# Side-chain edits in a nanobody against a Bacteroidota nucleotidyltransferase domain

The starting design was a 120-residue nanobody (VHH), modelled against a nucleotidyltransferase domain-containing protein from Bacteroidota. Every structure and binding outcome described here came from prediction, and none from measurement.

Target sequence: MENTLNSLISSLKLLSNNKCYLFGSIIDENRNLKNDIDILILYKNENEPKIIREKLDQILILFPIHIIFLTYEEEDELNFIQRVNAVLI

Starting nanobody, numbered sequentially rather than by an antibody scheme: DVQLVESGGGLVQAGGSLGLSCAASGTISSINVMGWYRQAPGKQREMVATSAYSGGTTYADSAKGRFTISRDNAKNTVYLQMNSLKPEDTAVYYCNYLQLEEGRGYGDYWGQGTQVTVSS

Folding the sequences together gives this model.
Amino acid sequence: MENTLNSLISSLKLLSNNKCYLFGSIIDENRNLKNDIDILILYKNENEPKIIREKLDQILILFPIHIIFLTYEEEDELNFIQRVNAVLI
Amino acid sequence: DVQLVESGGGLVQAGGSLGLSCAASGTISSINVMGWYRQAPGKQREMVATSAYSGGTTYADSAKGRFTISRDNAKNTVYLQMNSLKPEDTAVYYCNYLQLEEGRGYGDYWGQGTQVTVSS
Repeated sequence: MENTLNSLISSLKLLSNNKCYLFGSIIDENRNLKNDIDILILYKNENEPKIIREKLDQILILFPIHIIFLTYEEEDELNFIQRVNAVLI
Repeated sequence: DVQLVESGGGLVQAGGSLGLSCAASGTISSINVMGWYRQAPGKQREMVATSAYSGGTTYADSAKGRFTISRDNAKNTVYLQMNSLKPEDTAVYYCNYLQLEEGRGYGDYWGQGTQVTVSS
């Protein structure tokens, strides 16, 4: 998991138009490194989720990584980041 | 569809305690956050406490040390134990259930609210 997490973080930092966050058990006080990696990606254009998943394909097959997509407007309405204490990548 | 059933509100004297509960049923997602919000007359709704599926909790400053949120994942139920209640805690308390689907999609569900009144 640690190598996969580092590779994922590096790839996500290359997404200059998207804010990306870690959340879930990987950032919790009771962290379990055998669990899934949960990622939130904020986007503007409807084509971005498909393009981003394609860029990450080879990392995504290595480990259970769950990617949640919200538009910036949806996050402004939901305030999900605060509700789960998500951490900016 | 998710349905929320709230219970436990009422009238209590200052310094007293109340417990709230909220059960979620229907199509439940594993990535979810349950929480309690409150709205006093003439004020905006504010967060009181949240409990994430992964075990993390968050409290508003006004609730820390007095209120405790907990959840029973088997029953999809969240609880708020409120101790040392003050008149300023008087509000309608709402249960909230937010779930996210992998990829795109979410459901944001609110209970009907339960009145908590703290008399001096």

The binder's CDR3 lay along a target strand, with Gly103 hydrogen-bonded to the backbone of Ile67 and Phe69. Binder Leu98, Leu100 and Tyr106 covered a largely hydrophobic surface around target Ile68, Leu70, Leu78 and Phe80, while binder Asn96 and Asp108 engaged target Arg83. CDR1 and CDR2 reached the loop around target Phe23 and the helical residues Arg83 and Val84. Each trial was compared with the best design so far, termed the reference.

## Trial 1: G56T

G56T was predicted to give a large gain in binding and became the reference. In CDR2, the glycine's backbone hydrogen bond to target Asp28 gave way to threonine packing against target Val84, and binder Val33 reached target Phe80. Added nonpolar contact may have outweighed the losses, which included binder Asp108's salt bridge to target Arg83.

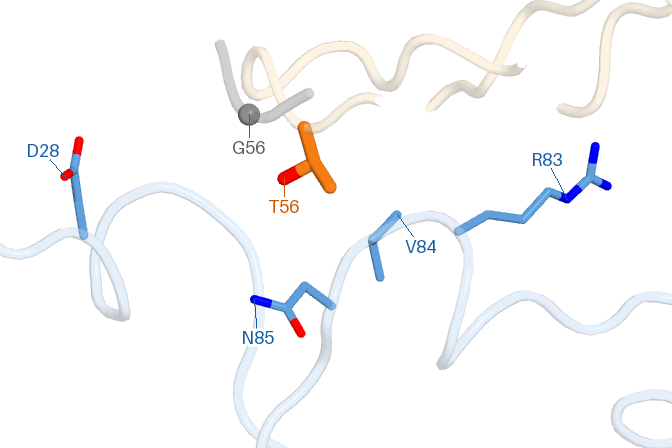
G56T near target Asp28 and Val84, with the old residue in gray, the new in orange and target residues in blue. Dashes in these pictures mark polar contacts in a single prediction; the text goes by what most predictions agree on, which may be fewer bonds.

## Trial 2: E101S/D108E

The E101S/D108E variant was expected to bind on par with the reference and was not retained. In CDR3, binder position 101 only grazed target Ile68 with either side chain. The longer Glu108 restored the salt bridge to target Arg83, without evident net benefit.

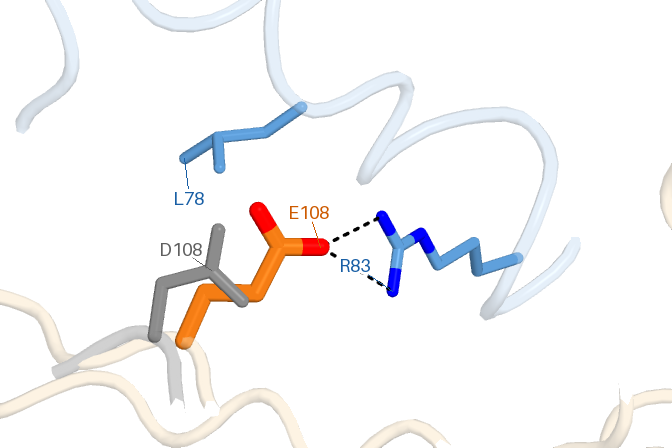
D108E with target Leu78 and Arg83.

## Trial 3: T58V/N96D

With T58V/N96D, predicted binding improved, and both edits were carried forward. Binder Val58, like the threonine, stayed at the edge of the interface. Asp96 in CDR3 turned a hydrogen bond to target Arg83 into a salt bridge, and binder Thr50 gained a hydrogen bond to that arginine's backbone. Charge pairing was a plausible cause, although neither edit was tested alone.

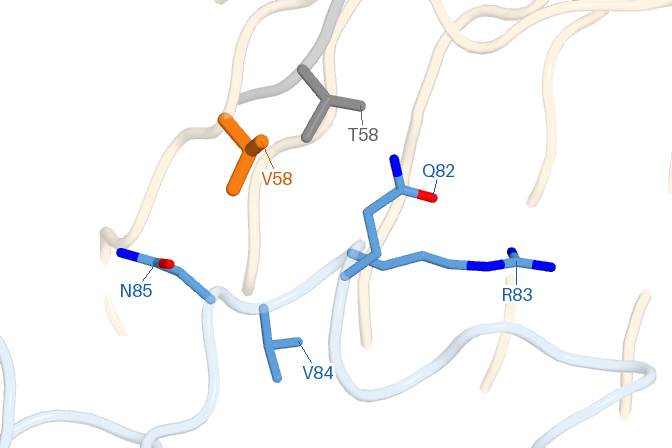
T58V beside target Gln82, Arg83 and Asn85.

## Trial 4: S29G/D108E

Once S29G/D108E was in the sequence, computed affinity was higher, making this the reference. Binder position 29 in CDR1 had no steady target contact before or after. Glu108 kept the salt bridge to target Arg83 that Asp108 had by then regained, but left target Leu78. These contacts did not explain the gain.

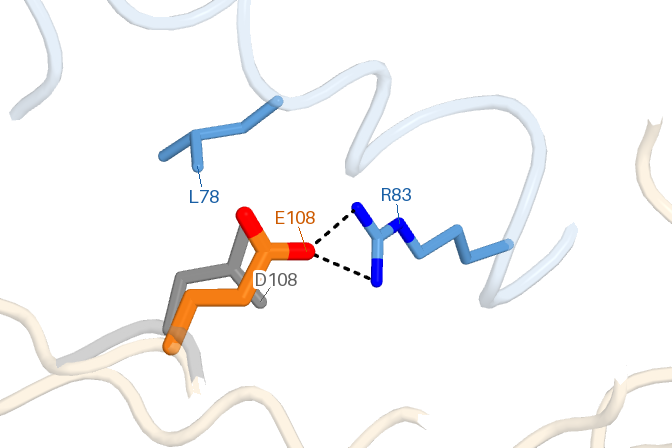
D108E alongside target Leu78 and Arg83.

## Trial 5: T50I/D96E

With T50I/D96E, the complex was predicted to form far less readily, and the reference stood. Binder Thr50 and Asp96 had both held target Arg83, but the variant could not be placed reliably. Isoleucine lacks a hydroxyl and glutamate carries its charge further out, so either might have disturbed this site.

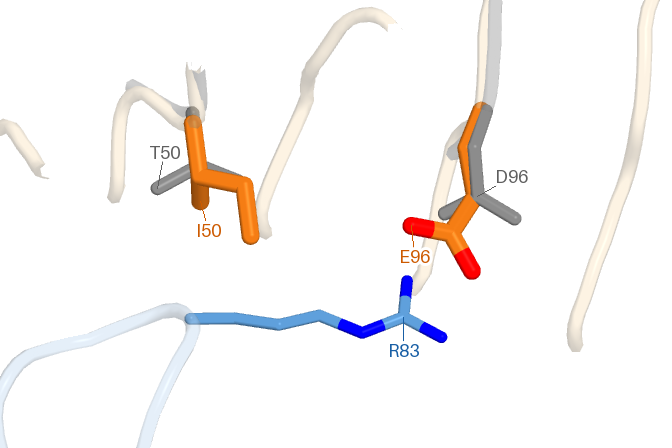
T50I/D96E around target Arg83, overlaid on the earlier design's pose.

## Trial 6: T50Q/E108W

T50Q/E108W brought a large predicted loss and was discarded. No dependable binding mode emerged. Tryptophan removed the binder charge that had paired with target Arg83, while glutamine may have been too long for the place Thr50 occupied against the same arginine.

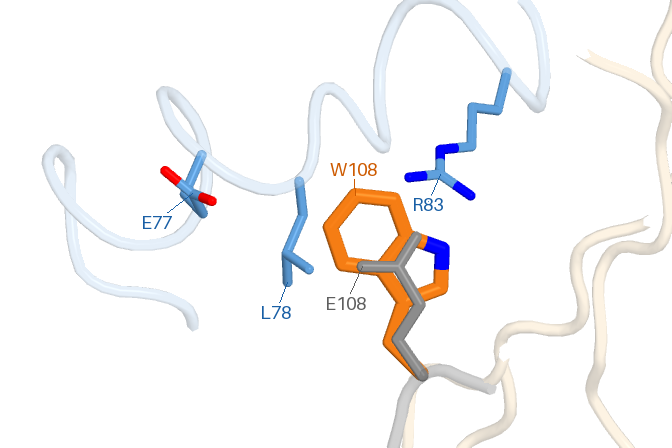
E108W overlaid on the earlier design's pose, near target Glu77, Leu78 and Arg83.

## Trial 7: G103Q/Y106K

The G103Q/Y106K variant was expected to bind much more weakly and was set aside. Binder Gln103 lost the glycine's backbone pairing with target Ile67 and Phe69. Lys106 stayed against target Glu74 but exchanged Leu78 for Leu70. Several CDR1 and CDR2 contacts also disappeared, suggesting a disturbance beyond CDR3.

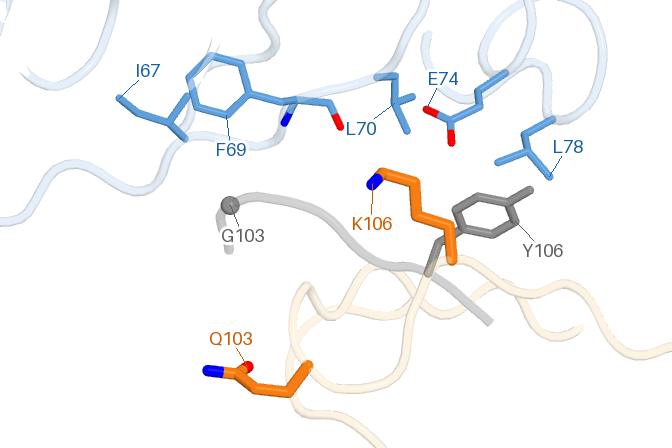
G103Q/Y106K with target Ile67, Phe69, Glu74 and Leu78.

## Trial 8: I31Y

Under I31Y, modelled binding deteriorated sharply, leaving the reference unchanged. Binder Ile31 in CDR1 had rested against target Phe23 and Ile68, whereas tyrosine met His66 and hydrogen-bonded to it. Binder Leu100 also lost target Leu70. The new polar contact apparently could not replace a compact hydrophobic fit.

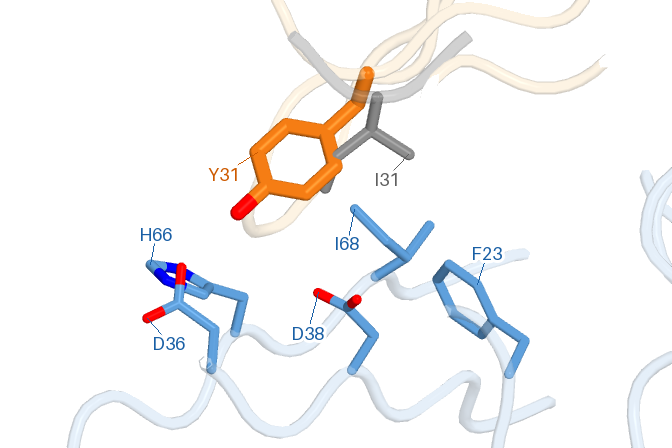
I31Y among target Phe23, His66 and Ile68.

## Trial 9: T50S/Y106T

With T50S/Y106T, predicted affinity was much lower, and neither edit was kept. Binder Ser50 preserved the hydrogen bond to target Arg83's backbone but lacked threonine's methyl group and its packing. Thr106 still touched target Leu78 but no longer Glu74. Both smaller side chains covered less surface, and either could have been responsible.

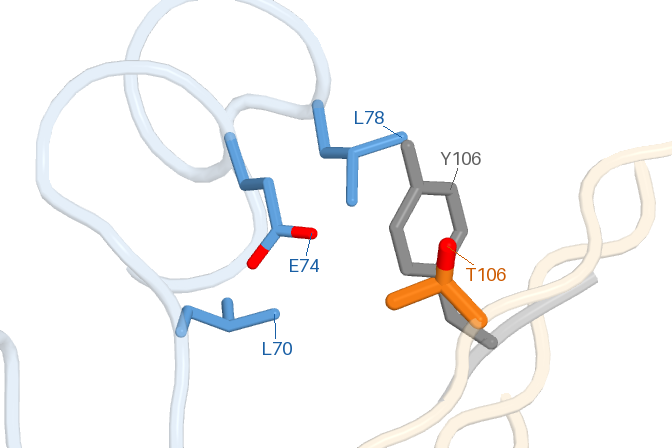
Y106T near target Leu70, Glu74 and Leu78.

## Trial 10: S54T

S54T was predicted to make the complex form less readily and was rejected. In CDR2, threonine kept the serine's contact with target Gly24 and its backbone hydrogen bond to target Arg31, and added Phe23. However, binder Ile31, Val33 and Leu98 lost target Phe23, Val84 and Phe80, respectively. The extra methyl group may have shifted the binder.

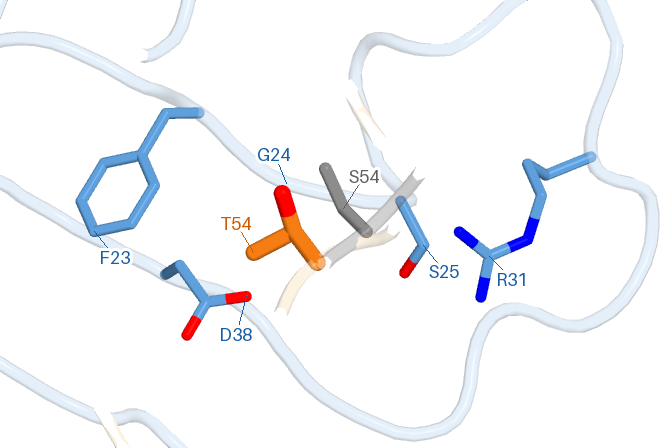
S54T beside target Phe23, Gly24 and Arg31.

## Trial 11: V33A/Y106T

V33A/Y106T produced a large computed loss, so the reference remained. Binder Val33 in CDR1 had spanned target Phe80, Arg83 and Val84, but alanine reached only Arg83. Thr106 again gave up target Glu74. Reduced packing was the likely cause, though the edits could not be separated.

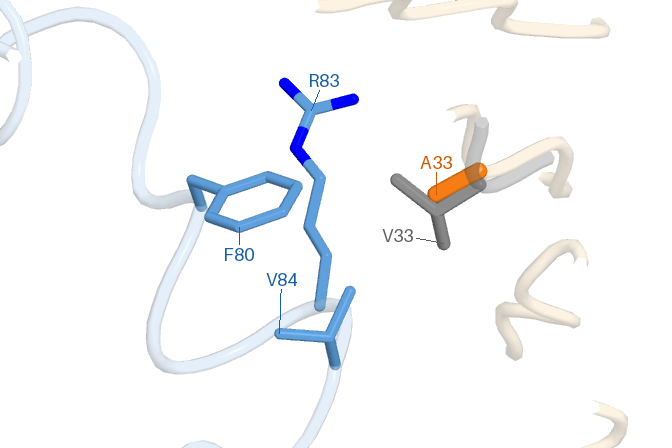
V33A facing target Phe80, Arg83 and Val84.

## Trial 12: L98Y/G103A

The L98Y/G103A variant was expected to bind far more weakly and was dropped. Its placement on the target was uncertain. Binder Leu98 had nestled among target Leu78, Phe80 and Arg83, where tyrosine may have been too bulky, and alanine replaced the glycine that paired with the target strand.

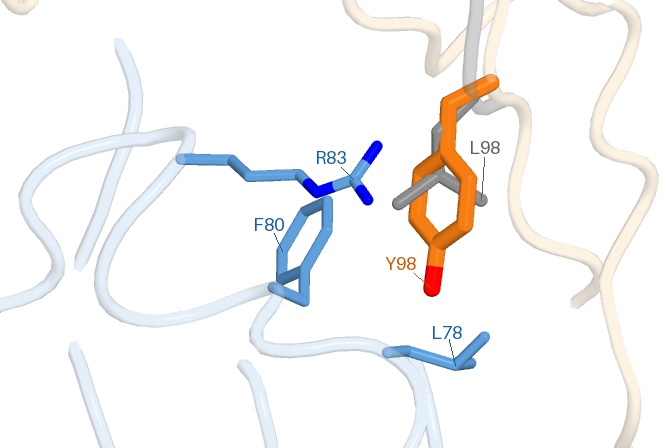
L98Y with target Leu78, Phe80 and Arg83.

## Trial 13: A52V/Y53D

Predicted binding declined with A52V/Y53D, which was not adopted. In CDR2, Val52 remained peripheral, while Asp53 lost the tyrosine's contact with target Phe23 and hydrogen bond to Asp38. Binder Val33 also left target Phe80 and Val84. Repulsion between the new aspartate and target Asp38 may have contributed.

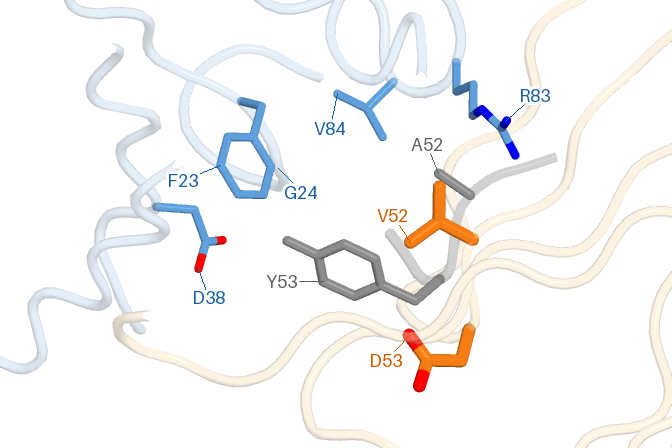
A52V/Y53D near target Phe23, Asp38 and Val84.

## Trial 14: Y53R/E101Y

With Y53R/E101Y, computed affinity was essentially unchanged, and the reference was kept. Binder Arg53 made no steady target contact, and Tyr101 only brushed target Ile68. The contacts of binder Tyr53 thus seemed dispensable here, perhaps because a positive charge suited the nearby target Asp38 or because E101Y compensated.

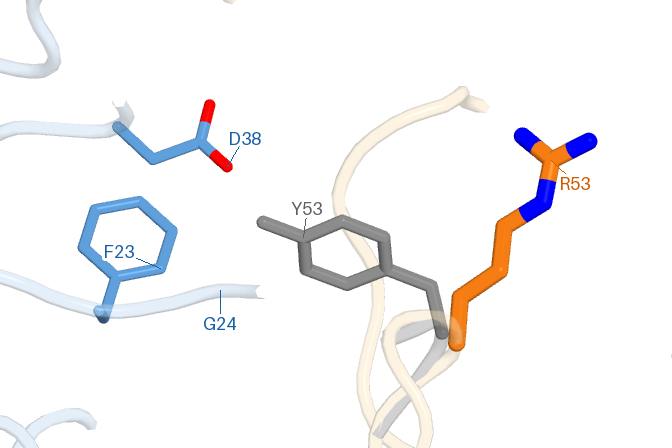
Y53R near target Phe23, Gly24 and Asp38.

## Trial 15: E102W

After E102W, the complex was expected to form less readily, and the edit was discarded. Tryptophan in CDR3 still lay against target His66 but lost the glutamate's hydrogen bond to it. This suggested that a polar partner served the histidine better than a large ring.

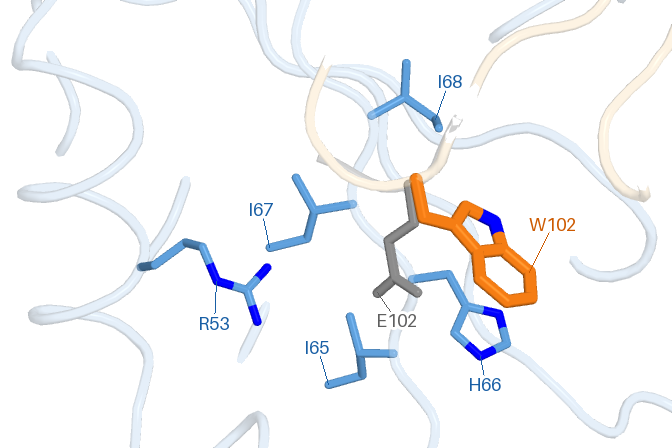
E102W beside target His66 and Arg53.

## Trial 16: L100V

L100V made no clear difference to predicted binding and was not carried forward. The shorter binder side chain kept target Ile68 and Phe80 but lost Leu70, and binder Val33 lost target Phe80. A smaller aliphatic residue apparently sufficed here.

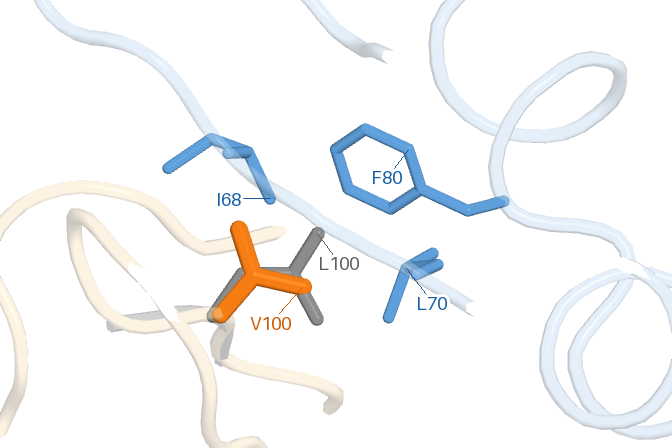
L100V against target Ile68, Leu70 and Phe80.

## Trial 17: V33A/L100W

The V33A/L100W variant was predicted to bind much more weakly, and the reference stood. Binder Ala33 scarcely reached target Arg83, and Trp100 kept Ile68 while losing Leu70 and Phe80. Both positions had thus withdrawn from target Phe80, which plausibly mattered, although neither edit was isolated.

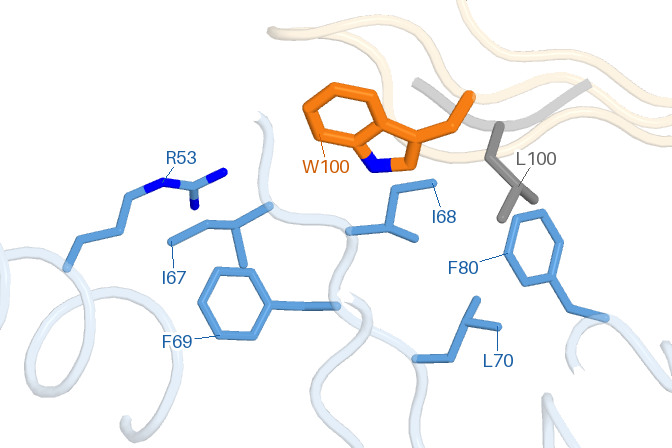
L100W with target Ile68, Leu70 and Phe80.

## Trial 18: G103A

Modelled binding worsened with G103A, which was rejected. Alanine lost the backbone hydrogen bonds to target Ile67 and Phe69, although binder Glu102 gained one to target Arg53. As glutamine had also broken this pairing, the loop probably needed glycine's small size or backbone freedom.

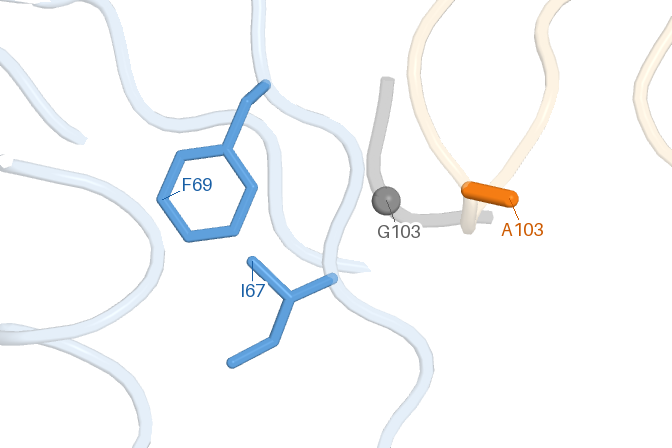
G103A beside target Ile67 and Phe69.

## Trial 19: Y53I/V58L

With Y53I/V58L, predicted affinity was lower, and neither edit was retained. Binder Ile53 lost target Phe23 and Asp38, while Leu58 touched target Gln82 in place of Asn85. Binder Thr50 also lost its hydrogen bond to target Arg83. Since arginine had been tolerated at position 53, the loss of tyrosine alone was an insufficient explanation.

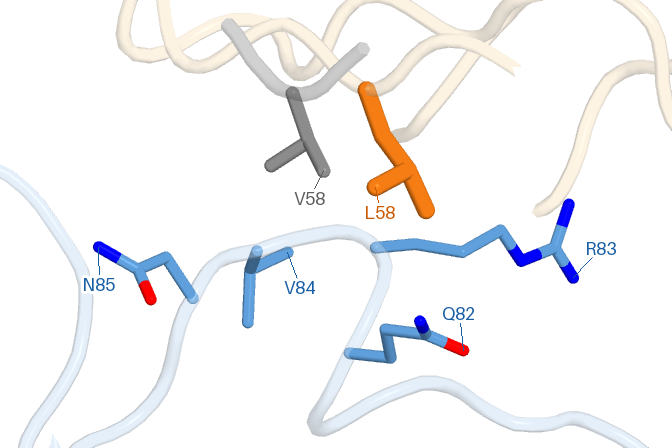
V58L near target Gln82, Arg83 and Asn85.

## The final design and the target's preferences

The best design came from trial 4 and carried S29G/G56T/T58V/N96D/D108E. It was predicted to bind far better than the start, with a confidently modelled interface.

Final sequence: DVQLVESGGGLVQAGGSLGLSCAASGTIGSINVMGWYRQAPGKQREMVATSAYSGTTVYADSAKGRFTISRDNAKNTVYLQMNSLKPEDTAVYYCDYLQLEEGRGYGEYWGQGTQVTVSS

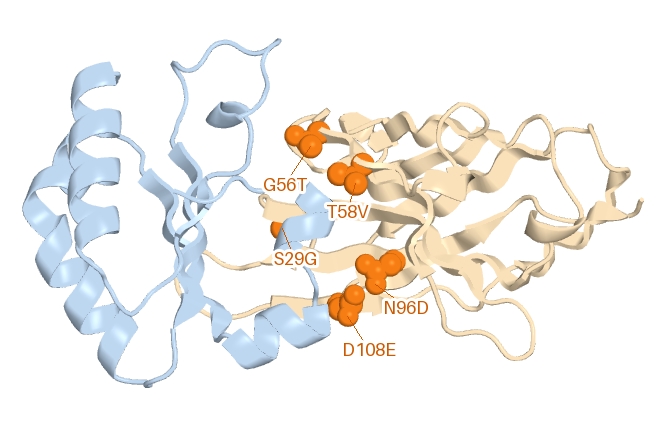
The final complex, with the target in pale blue, the binder in pale orange and side chains differing from the start as orange spheres.

The predictions favored surrounding target Arg83 with acidic binder residues, Asp96 and Glu108, supported by hydrogen bonds from Thr50 and framework Tyr37. They also favored medium-sized aliphatic side chains at binder positions 31, 33, 98 and 100, covering target Phe23, Ile68, Leu78, Phe80 and Val84. Along the target strand, binder Gly103 was preferred for backbone pairing and Glu102 for hydrogen bonding to His66. In CDR2, threonine was favored over glycine at position 56, and serine over threonine at 54.

The computed outcomes argued against large aromatics at binder positions 31 and 102, and against adding a side chain at 103. Less certainly, because the edits were paired, they disfavored aromatics at 98, 100 and 108, shrinking Val33 or Tyr106, and replacing Thr50. Overall, the predictions favored close-fitting side chains, with little room for added bulk at the center of the interface.